User: The target is the subtilisin inhibitor domain-containing protein from Couchioplanes caeruleus.

Target sequence: MGTGVLAATAAPAVAAPAAASSTLALMVHDQTGAEPRMALLTCQPAGGAHPQAAGACTAVATVNGHLGVLDLNPNGACTREYQPVTASALGYWEGRPVRYSETFSNRCEMLRQTGPIFDF

Starting minibinder: DDDDDDKREERERFRQFMENMFKYLKQQMRNGLKDGKWAEEAREFFRAFNPMMKWYMEEGEDDEREMRIVEQFHDDFEEFLKEIEERLQ

Modelled complex:
Amino acid sequence: MGTGVLAATAAPAVAAPAAASSTLALMVHDQTGAEPRMALLTCQPAGGAHPQAAGACTAVATVNGHLGVLDLNPNGACTREYQPVTASALGYWEGRPVRYSETFSNRCEMLRQTGPIFDF
Amino acid sequence: DDDDDDKREERERFRQFMENMFKYLKQQMRNGLKDGKWAEEAREFFRAFNPMMKWYMEEGEDDEREMRIVEQFHDDFEEFLKEIEERLQ
């Protein structure tokens, strides 16, 4: 008899709960002075106040929480307008601390690279 | 000197990020008082918050002003959670 899951869940009943520590506070701020937009993202299960939580969690998992290497749509085309926007994140991905900040030339470039994570 | 200025700027951006996030959470919880879902998500964030504060303090310089600022946000939010819990009863 292998793993005993007492509550009939897929998760093991013994202390292997590291996945529960995936919580990210996210911010998008354009530099024209508009009020920043914020979202709280939780994963496993996907949740928080994020409007696209499931897709966002999948995207973060693709890079194992390393948000700086995101480029989800490298062939996408964006306008060349310069309306800088800064995406920031702070929290934990599967127990590992995450601190991320990047300024994109415009929102299209941010969404092209980060997908649903900062689409709020 | 450049490293110290960079770390100071990073701490200021972190402080502003935290200020905006707590303001956002307070606003969302006040808007959703009739639905306990927001209270649960705020508790989830608060439960994760202590490890983030510990991580931030361990990477920061020995600056009592920075530590007091972080502690104030934590205390402020804890007081807000007590207010919300009283309203839900």

Advisor: Every structure and binding outcome here comes from prediction rather than measurement.

User: What does Phe17Tyr + Met21Val do to the binder?

Advisor: It is inferior by the score to the starting design, which remains the reference. The mutations add a hydroxyl and shorten a hydrophobic side chain in helix 1. Neither design has a reliable placement on the target, so contacts cannot explain the difference.

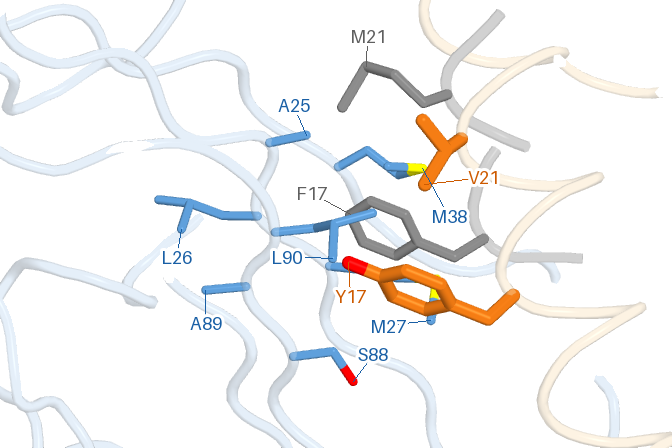
Phe17Tyr + Met21Val is shown with old side chains in gray, new ones in orange and target residues, including Ala25, Met27, Met38 and Leu90, in blue. In every panel, a dashed line is a polar contact in that particular model; the description keeps to bonds found in a majority of the models.

User: What about Phe17Tyr + Leu25Arg + Phe45His?

Advisor: This step is also inferior by the score. Three hydrophobic side chains in binder helices 1 and 2 become more polar, and the binding arrangement stays uncertain.

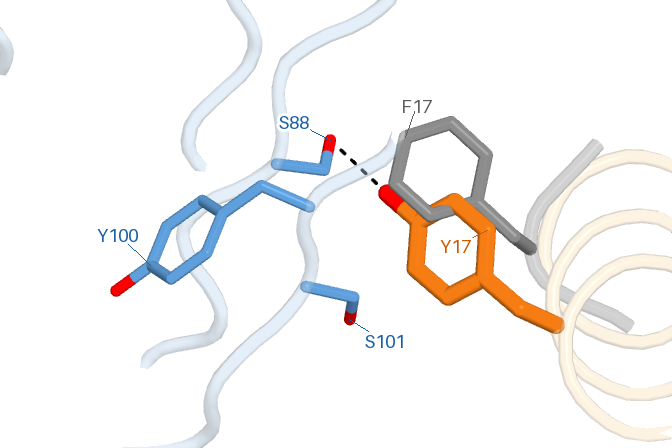
Phe17Tyr appears with target Ser88, Tyr100 and Ser101, the old binder overlaid on the new pose.

User: How does Glu10Ile + Asn20Thr fare?

Advisor: By the score, it is inferior. Both new residues in binder helix 1 are beta-branched, a shape that helices tend to disfavor, but there is no dependable interface to interpret.

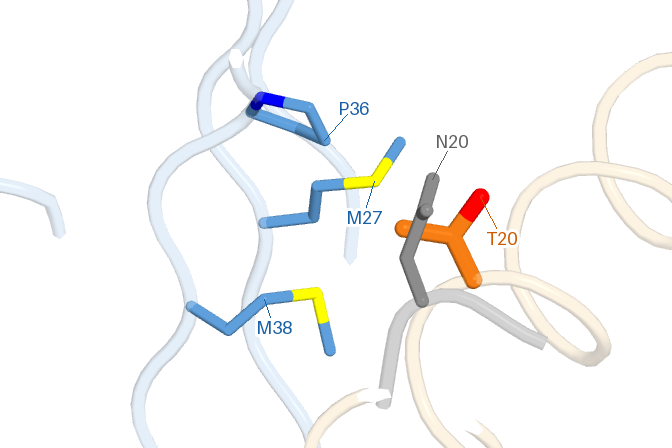
Asn20Thr is shown with target Met27, Pro36 and Met38.

User: And Glu10Gln + Phe14Tyr + Met52Ser?

Advisor: The result is inferior to the reference. Binder helix 1 loses a charge and gains a hydroxyl, while helix 2 trades a long hydrophobic side chain for a small polar one. The binder still finds no definite site.

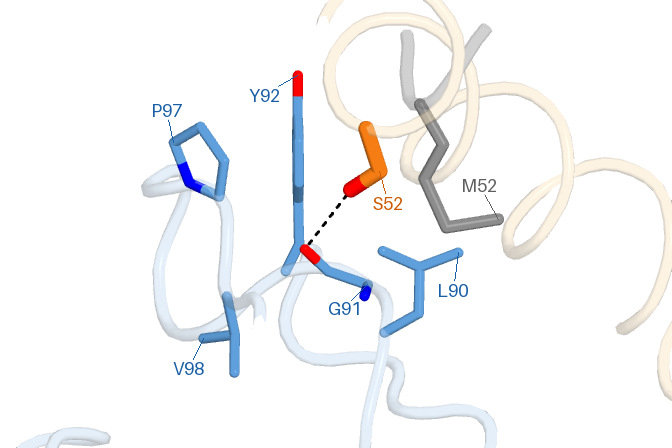
Met52Ser is drawn with target Leu90, Gly91, Tyr92, Pro97 and Val98.

User: What happens with Phe17Ala + Phe45Asp + Tyr56Trp?

Advisor: That combination is inferior by the score. It removes an aromatic ring from each of the binder's first two helices and enlarges another in helix 2, leaving the placement unresolved.

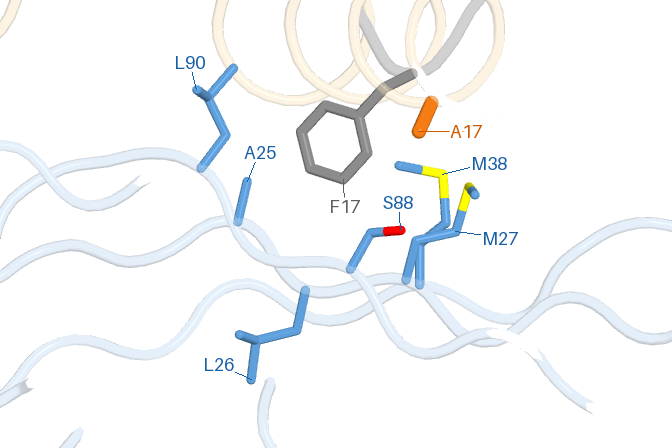
Phe17Ala appears with target Ala25, Met27, Met38 and Leu90.

User: What does Gln27Arg + Ala48Val + Pro51Met give?

Advisor: It is far superior by the score and becomes the reference, with all three mutations carried forward. The previously unplaced binder now has a defined pose. In its helix 2, Val48 rests against target Leu40, and Met51 lies on target Gly91 and Tyr92. Binder Arg27, in helix 1, makes no lasting contact. Removing proline plausibly steadies helix 2 while valine and methionine cover nonpolar target surface, though no mutation can be credited alone.

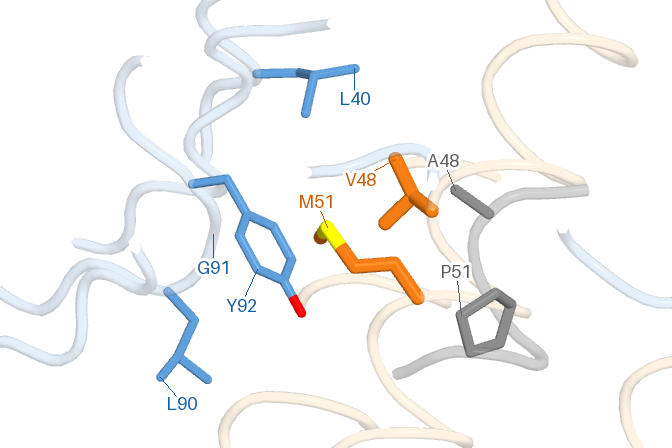
Ala48Val + Pro51Met is shown with target Leu40, Leu90, Gly91 and Tyr92, the old binder overlaid on the new pose.

User: How does Glu41Asp + Gly60Ala compare with that reference?

Advisor: It comes out inferior by the score. Neither binder position 41, in helix 2, nor 60, in a loop, holds a target contact before or after. Elsewhere, binder Lys23 loses its salt bridge to target Glu35, suggesting an indirect effect.

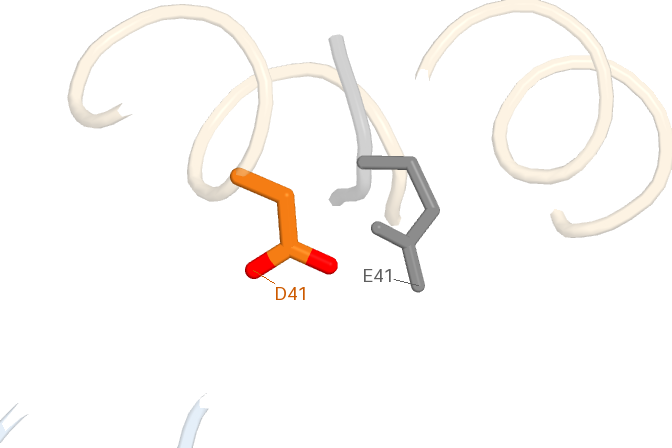
Glu41Asp is shown, with no target residue near enough to draw.

User: And Met52Leu + Glu59Lys?

Advisor: This pair is far inferior by the score, and the pose becomes uncertain again. In the reference's helix 2, Met52 touches target Leu90 and Glu59 forms a salt bridge with target Arg99. Lysine could turn that attraction into repulsion, and branched leucine may fit less well than flexible methionine. Either could contribute.

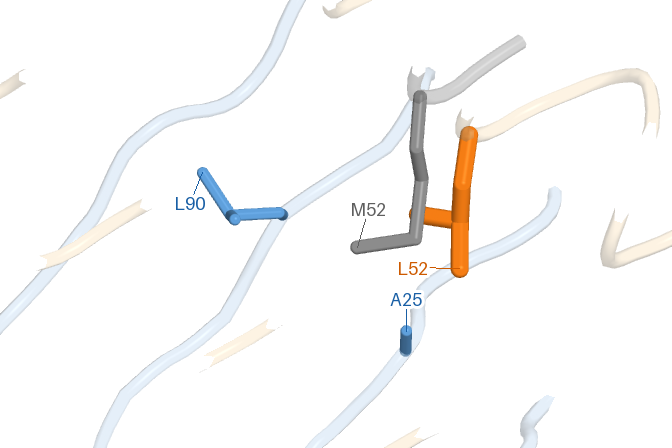
Met52Leu appears with target Ala25 and Leu90.

User: What comes of Asn50Leu + Glu85Gly?

Advisor: It is about level by the score, so the reference stays. These positions, in binder helices 2 and 3, have no regular target partner in either design. The bridge from binder Lys23 to target Glu35 disappears here too, so its loss alone probably does not explain the Glu41Asp + Gly60Ala result.

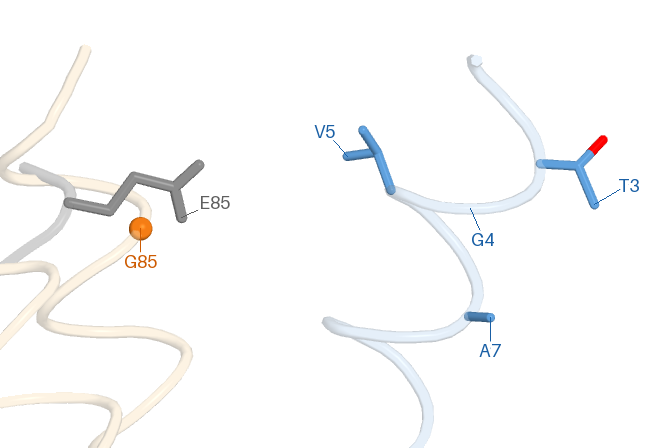
Glu85Gly is drawn with target Thr3, Gly4, Val5 and Ala7.

User: What about Phe14Thr + Glu41Asp?

Advisor: By the score it is far superior, and both mutations enter the new reference. In binder helix 1, Phe14 leans on target Leu90, whereas Thr14 hydrogen-bonds to target Arg99. Binder Asp41 still has no persistent contact. Elsewhere, binder Glu10 gains packing against target Arg99, binder Phe17 reaches target Leu26, and binder Arg27 forms a salt bridge with target Glu35.

A smaller, polar residue may let helix 1 settle more closely on the target's strands. Thr14 is the likelier cause, since Glu41Asp also occurs in an inferior step, but neither is tested alone.

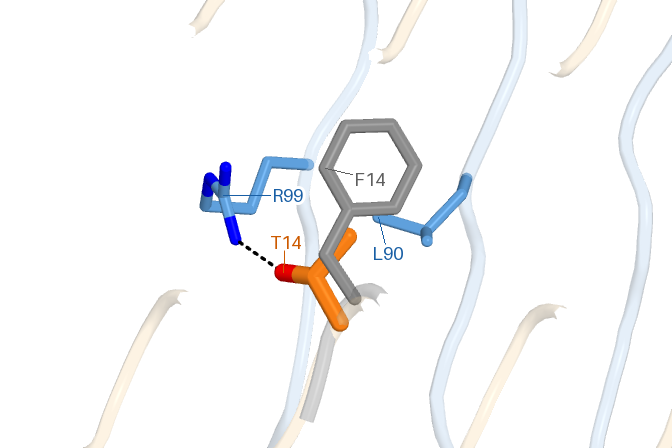
Phe14Thr is shown with target Leu90 and Arg99.

User: How does Asp5Glu + Glu64Pro do?

Advisor: It is inferior by a wide margin. Neither position, in binder helices 1 and 3, engages the target before or after. Despite some new packing elsewhere, binder Phe17 leaves target Leu26, and hydrogen bonds vanish from binder Arg47 to target Thr23 and from binder Trp55 to the target's Gly91 backbone. Proline, which lacks a backbone hydrogen-bond donor, may disturb helix 3 and its support of the interface.

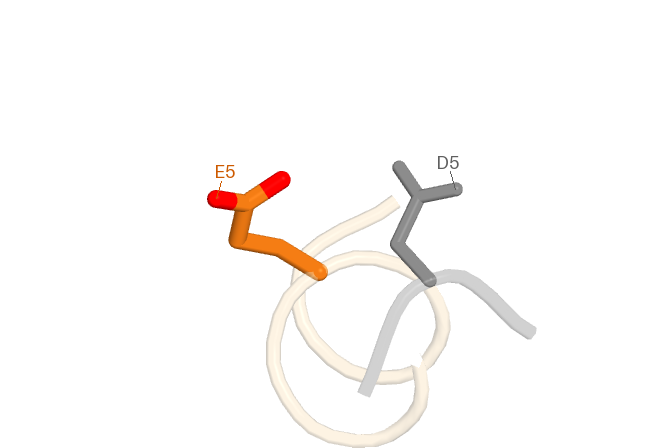
Asp5Glu is shown, with no target residue within drawing range.

User: And Asp5Glu + Phe45Met + Met52Leu?

Advisor: This step is far inferior by the score. Binder position 5 stays out of the interface. In helix 2, Met45 gains a contact with target Leu40 that Phe45 lacks, and Leu52 touches target Leu90 as Met52 does. However, binder Phe17 loses target Leu26 and Ala89, and binder Met51 loses target Thr23. Conservative swaps may thus unsettle the packing around them.

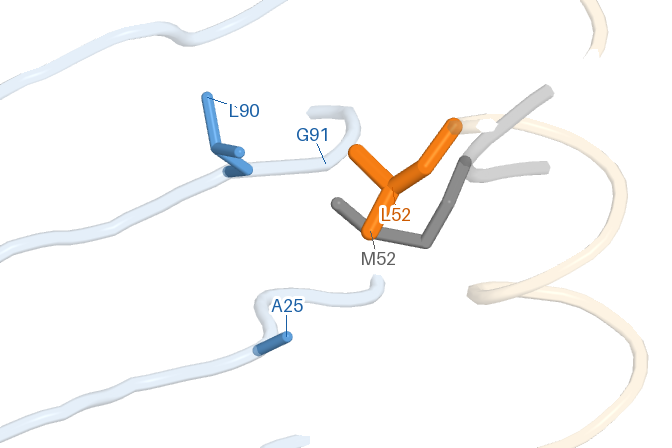
Met52Leu appears with target Ala25, Leu90 and Gly91.

User: What is the effect of Met57Ile + Gly60Ala?

Advisor: The score places it as inferior. These binder positions, in helix 2 and the following loop, lack stable target contacts in both designs. Binder Asn20 gains a contact with target Met27, which does not explain the decline. Both steps containing Gly60Ala are inferior, so the loop may prefer glycine's flexibility.

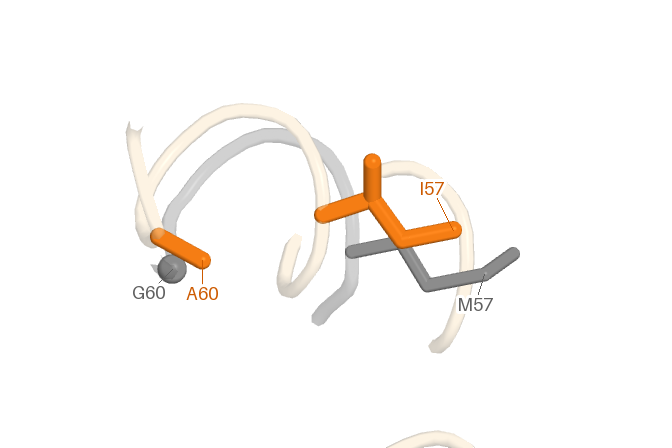
Met57Ile + Gly60Ala is shown, with no target residue close enough to include.

User: How about Phe17Asp + Arg47Glu + Lys54Met?

Advisor: It is far inferior by the score. Binder Phe17 spans target Ala25, Leu26, Met27, Ser88, Ala89 and Leu90, whereas Asp17 keeps only Met27 and adds a hydrogen bond to target His29. In binder helix 2, Glu47 gives up arginine's hydrogen bonds to target Thr23 and Thr42, and Met54 loses lysine's glancing contact with target Tyr92. The binder shifts, and its Trp55 loses packing on target Gly91 and a hydrogen bond to the target's Val98 backbone. A small charged group probably suits the largely nonpolar patch under position 17 poorly, though the charge reversal at 47 may matter too.

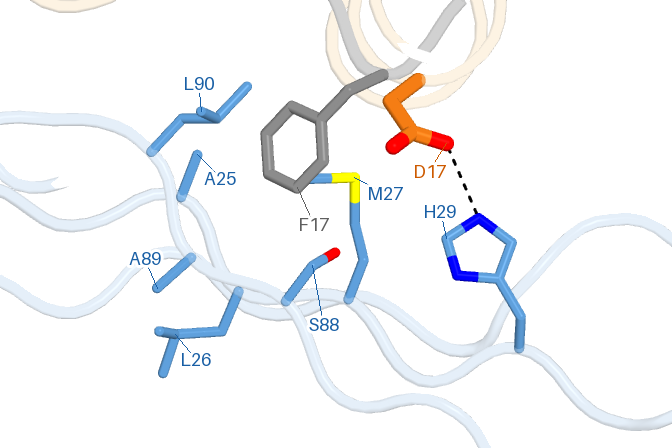
Phe17Asp is drawn with target Ala25, Met27, His29 and Leu90.

User: What does Lys7His + Met18Leu + Glu83Ala do?

Advisor: By the score, the design is greatly inferior. Binder positions 7 and 83, in helices 1 and 3, remain without target partners, while Leu18 in helix 1 newly touches target Leu90. The pose moves: binder Phe17 trades target Leu26 for Met38, binder Asn20 trades target Met38 for Met27, and binder Arg47 loses its hydrogen bond to target Thr23. The added hydrophobic contact may come at the expense of the overall fit.

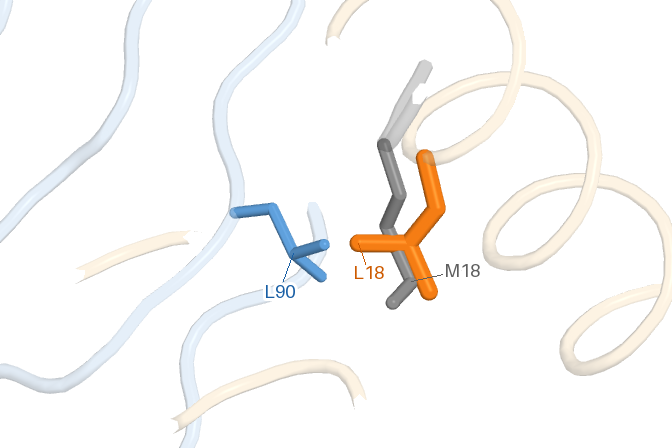
Met18Leu is shown with target Leu90.

User: And Phe45Met + Met52Leu?

Advisor: The pair is far inferior by the score, so the earlier drop with these mutations does not require Asp5Glu. Binder Met45 again gains target Leu40, and binder Leu52 retains target Leu90. Binder Trp55 adds packing on target Val98, but binder Phe17 loses target Ala89 and binder Glu44 loses target Leu40, again suggesting disturbed packing nearby.

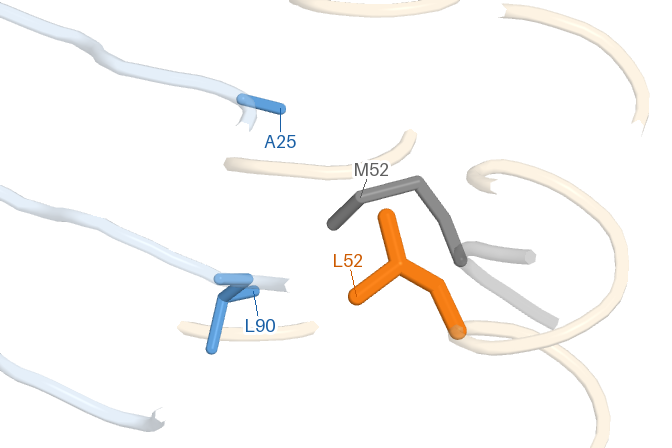
Met52Leu is drawn with target Ala25 and Leu90.

User: What happens with Lys34Gly + Met52Leu + Phe80Leu?

Advisor: It too is far inferior by the score. Binder positions 34 and 80, in helices 1 and 3, make no consistent target contact before or after, and Leu52 still meets target Leu90. The binder repositions, gaining some packing but losing the contacts of its Phe17, Asn20 and Arg47 with target Ala89, Met38 and Thr23 respectively, the last a hydrogen bond. Every step containing Met52Leu is far inferior, which implicates leucine's shape, although that mutation always has company.

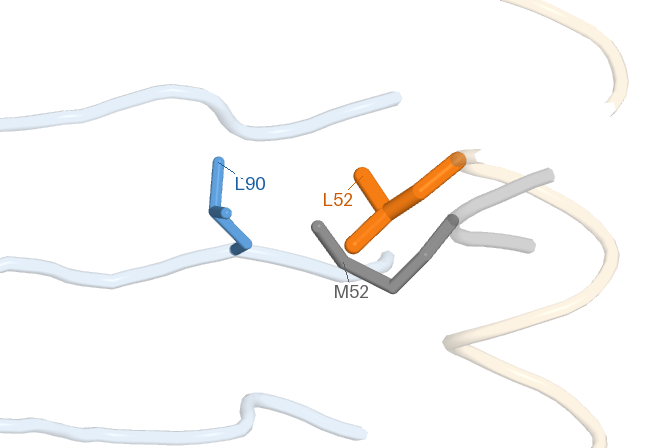
Met52Leu appears with target Leu90, the old binder overlaid on the new pose.

User: Which design is best overall?

Advisor: The one carrying Phe14Thr + Gln27Arg + Glu41Asp + Ala48Val + Pro51Met. It is far superior to the start by the score, with a confidently predicted interface.

Final sequence: DDDDDDKREERERTRQFMENMFKYLKRQMRNGLKDGKWAEDAREFFRVFNMMMKWYMEEGEDDEREMRIVEQFHDDFEEFLKEIEERLQ

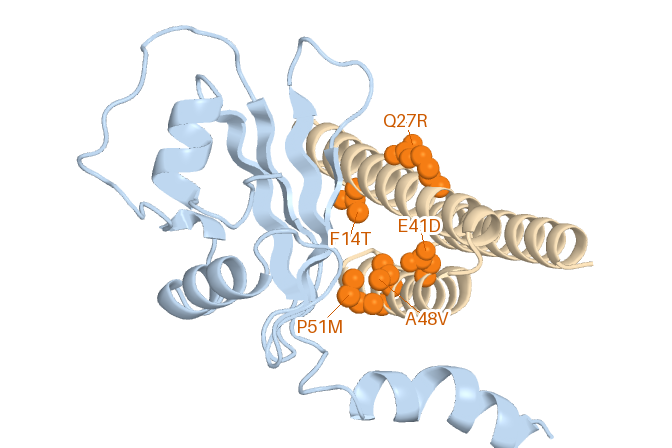
The whole final complex shows the target in pale blue, the binder in pale orange and side chains that differ from the start as orange spheres.

User: What does this target want from a binder?

Advisor: The predictions favor two helices laying hydrophobic side chains across the target's strands. On binder helix 1, aromatic Phe17 covers the patch around target Ala25, Met27 and Leu90, while binder Met21 and Tyr24 meet target Met38. On helix 2, Val48 covers target Leu40, Met51 reaches target Thr23, Gly91 and Tyr92, and Met52 touches target Leu90. Binder Trp55 supplies both broad packing and hydrogen bonds to the target backbone at Gly91 and Val98.

Around this core, they favor matched polar groups: acidic Glu10 and small Thr14 for target Arg99, basic Arg27 for target Glu35, Arg47 for target Thr23 and Thr42, and Glu58 for target Tyr92.

Because the mutations come in groups, the cautions are inferences. The predictions disfavor binders with acidic residues at 17 and 47, leucine at 52, proline at 51 or 64, or alanine at 60. They also favor preserving the established fit over adding a hydrophobic contact that disturbs it.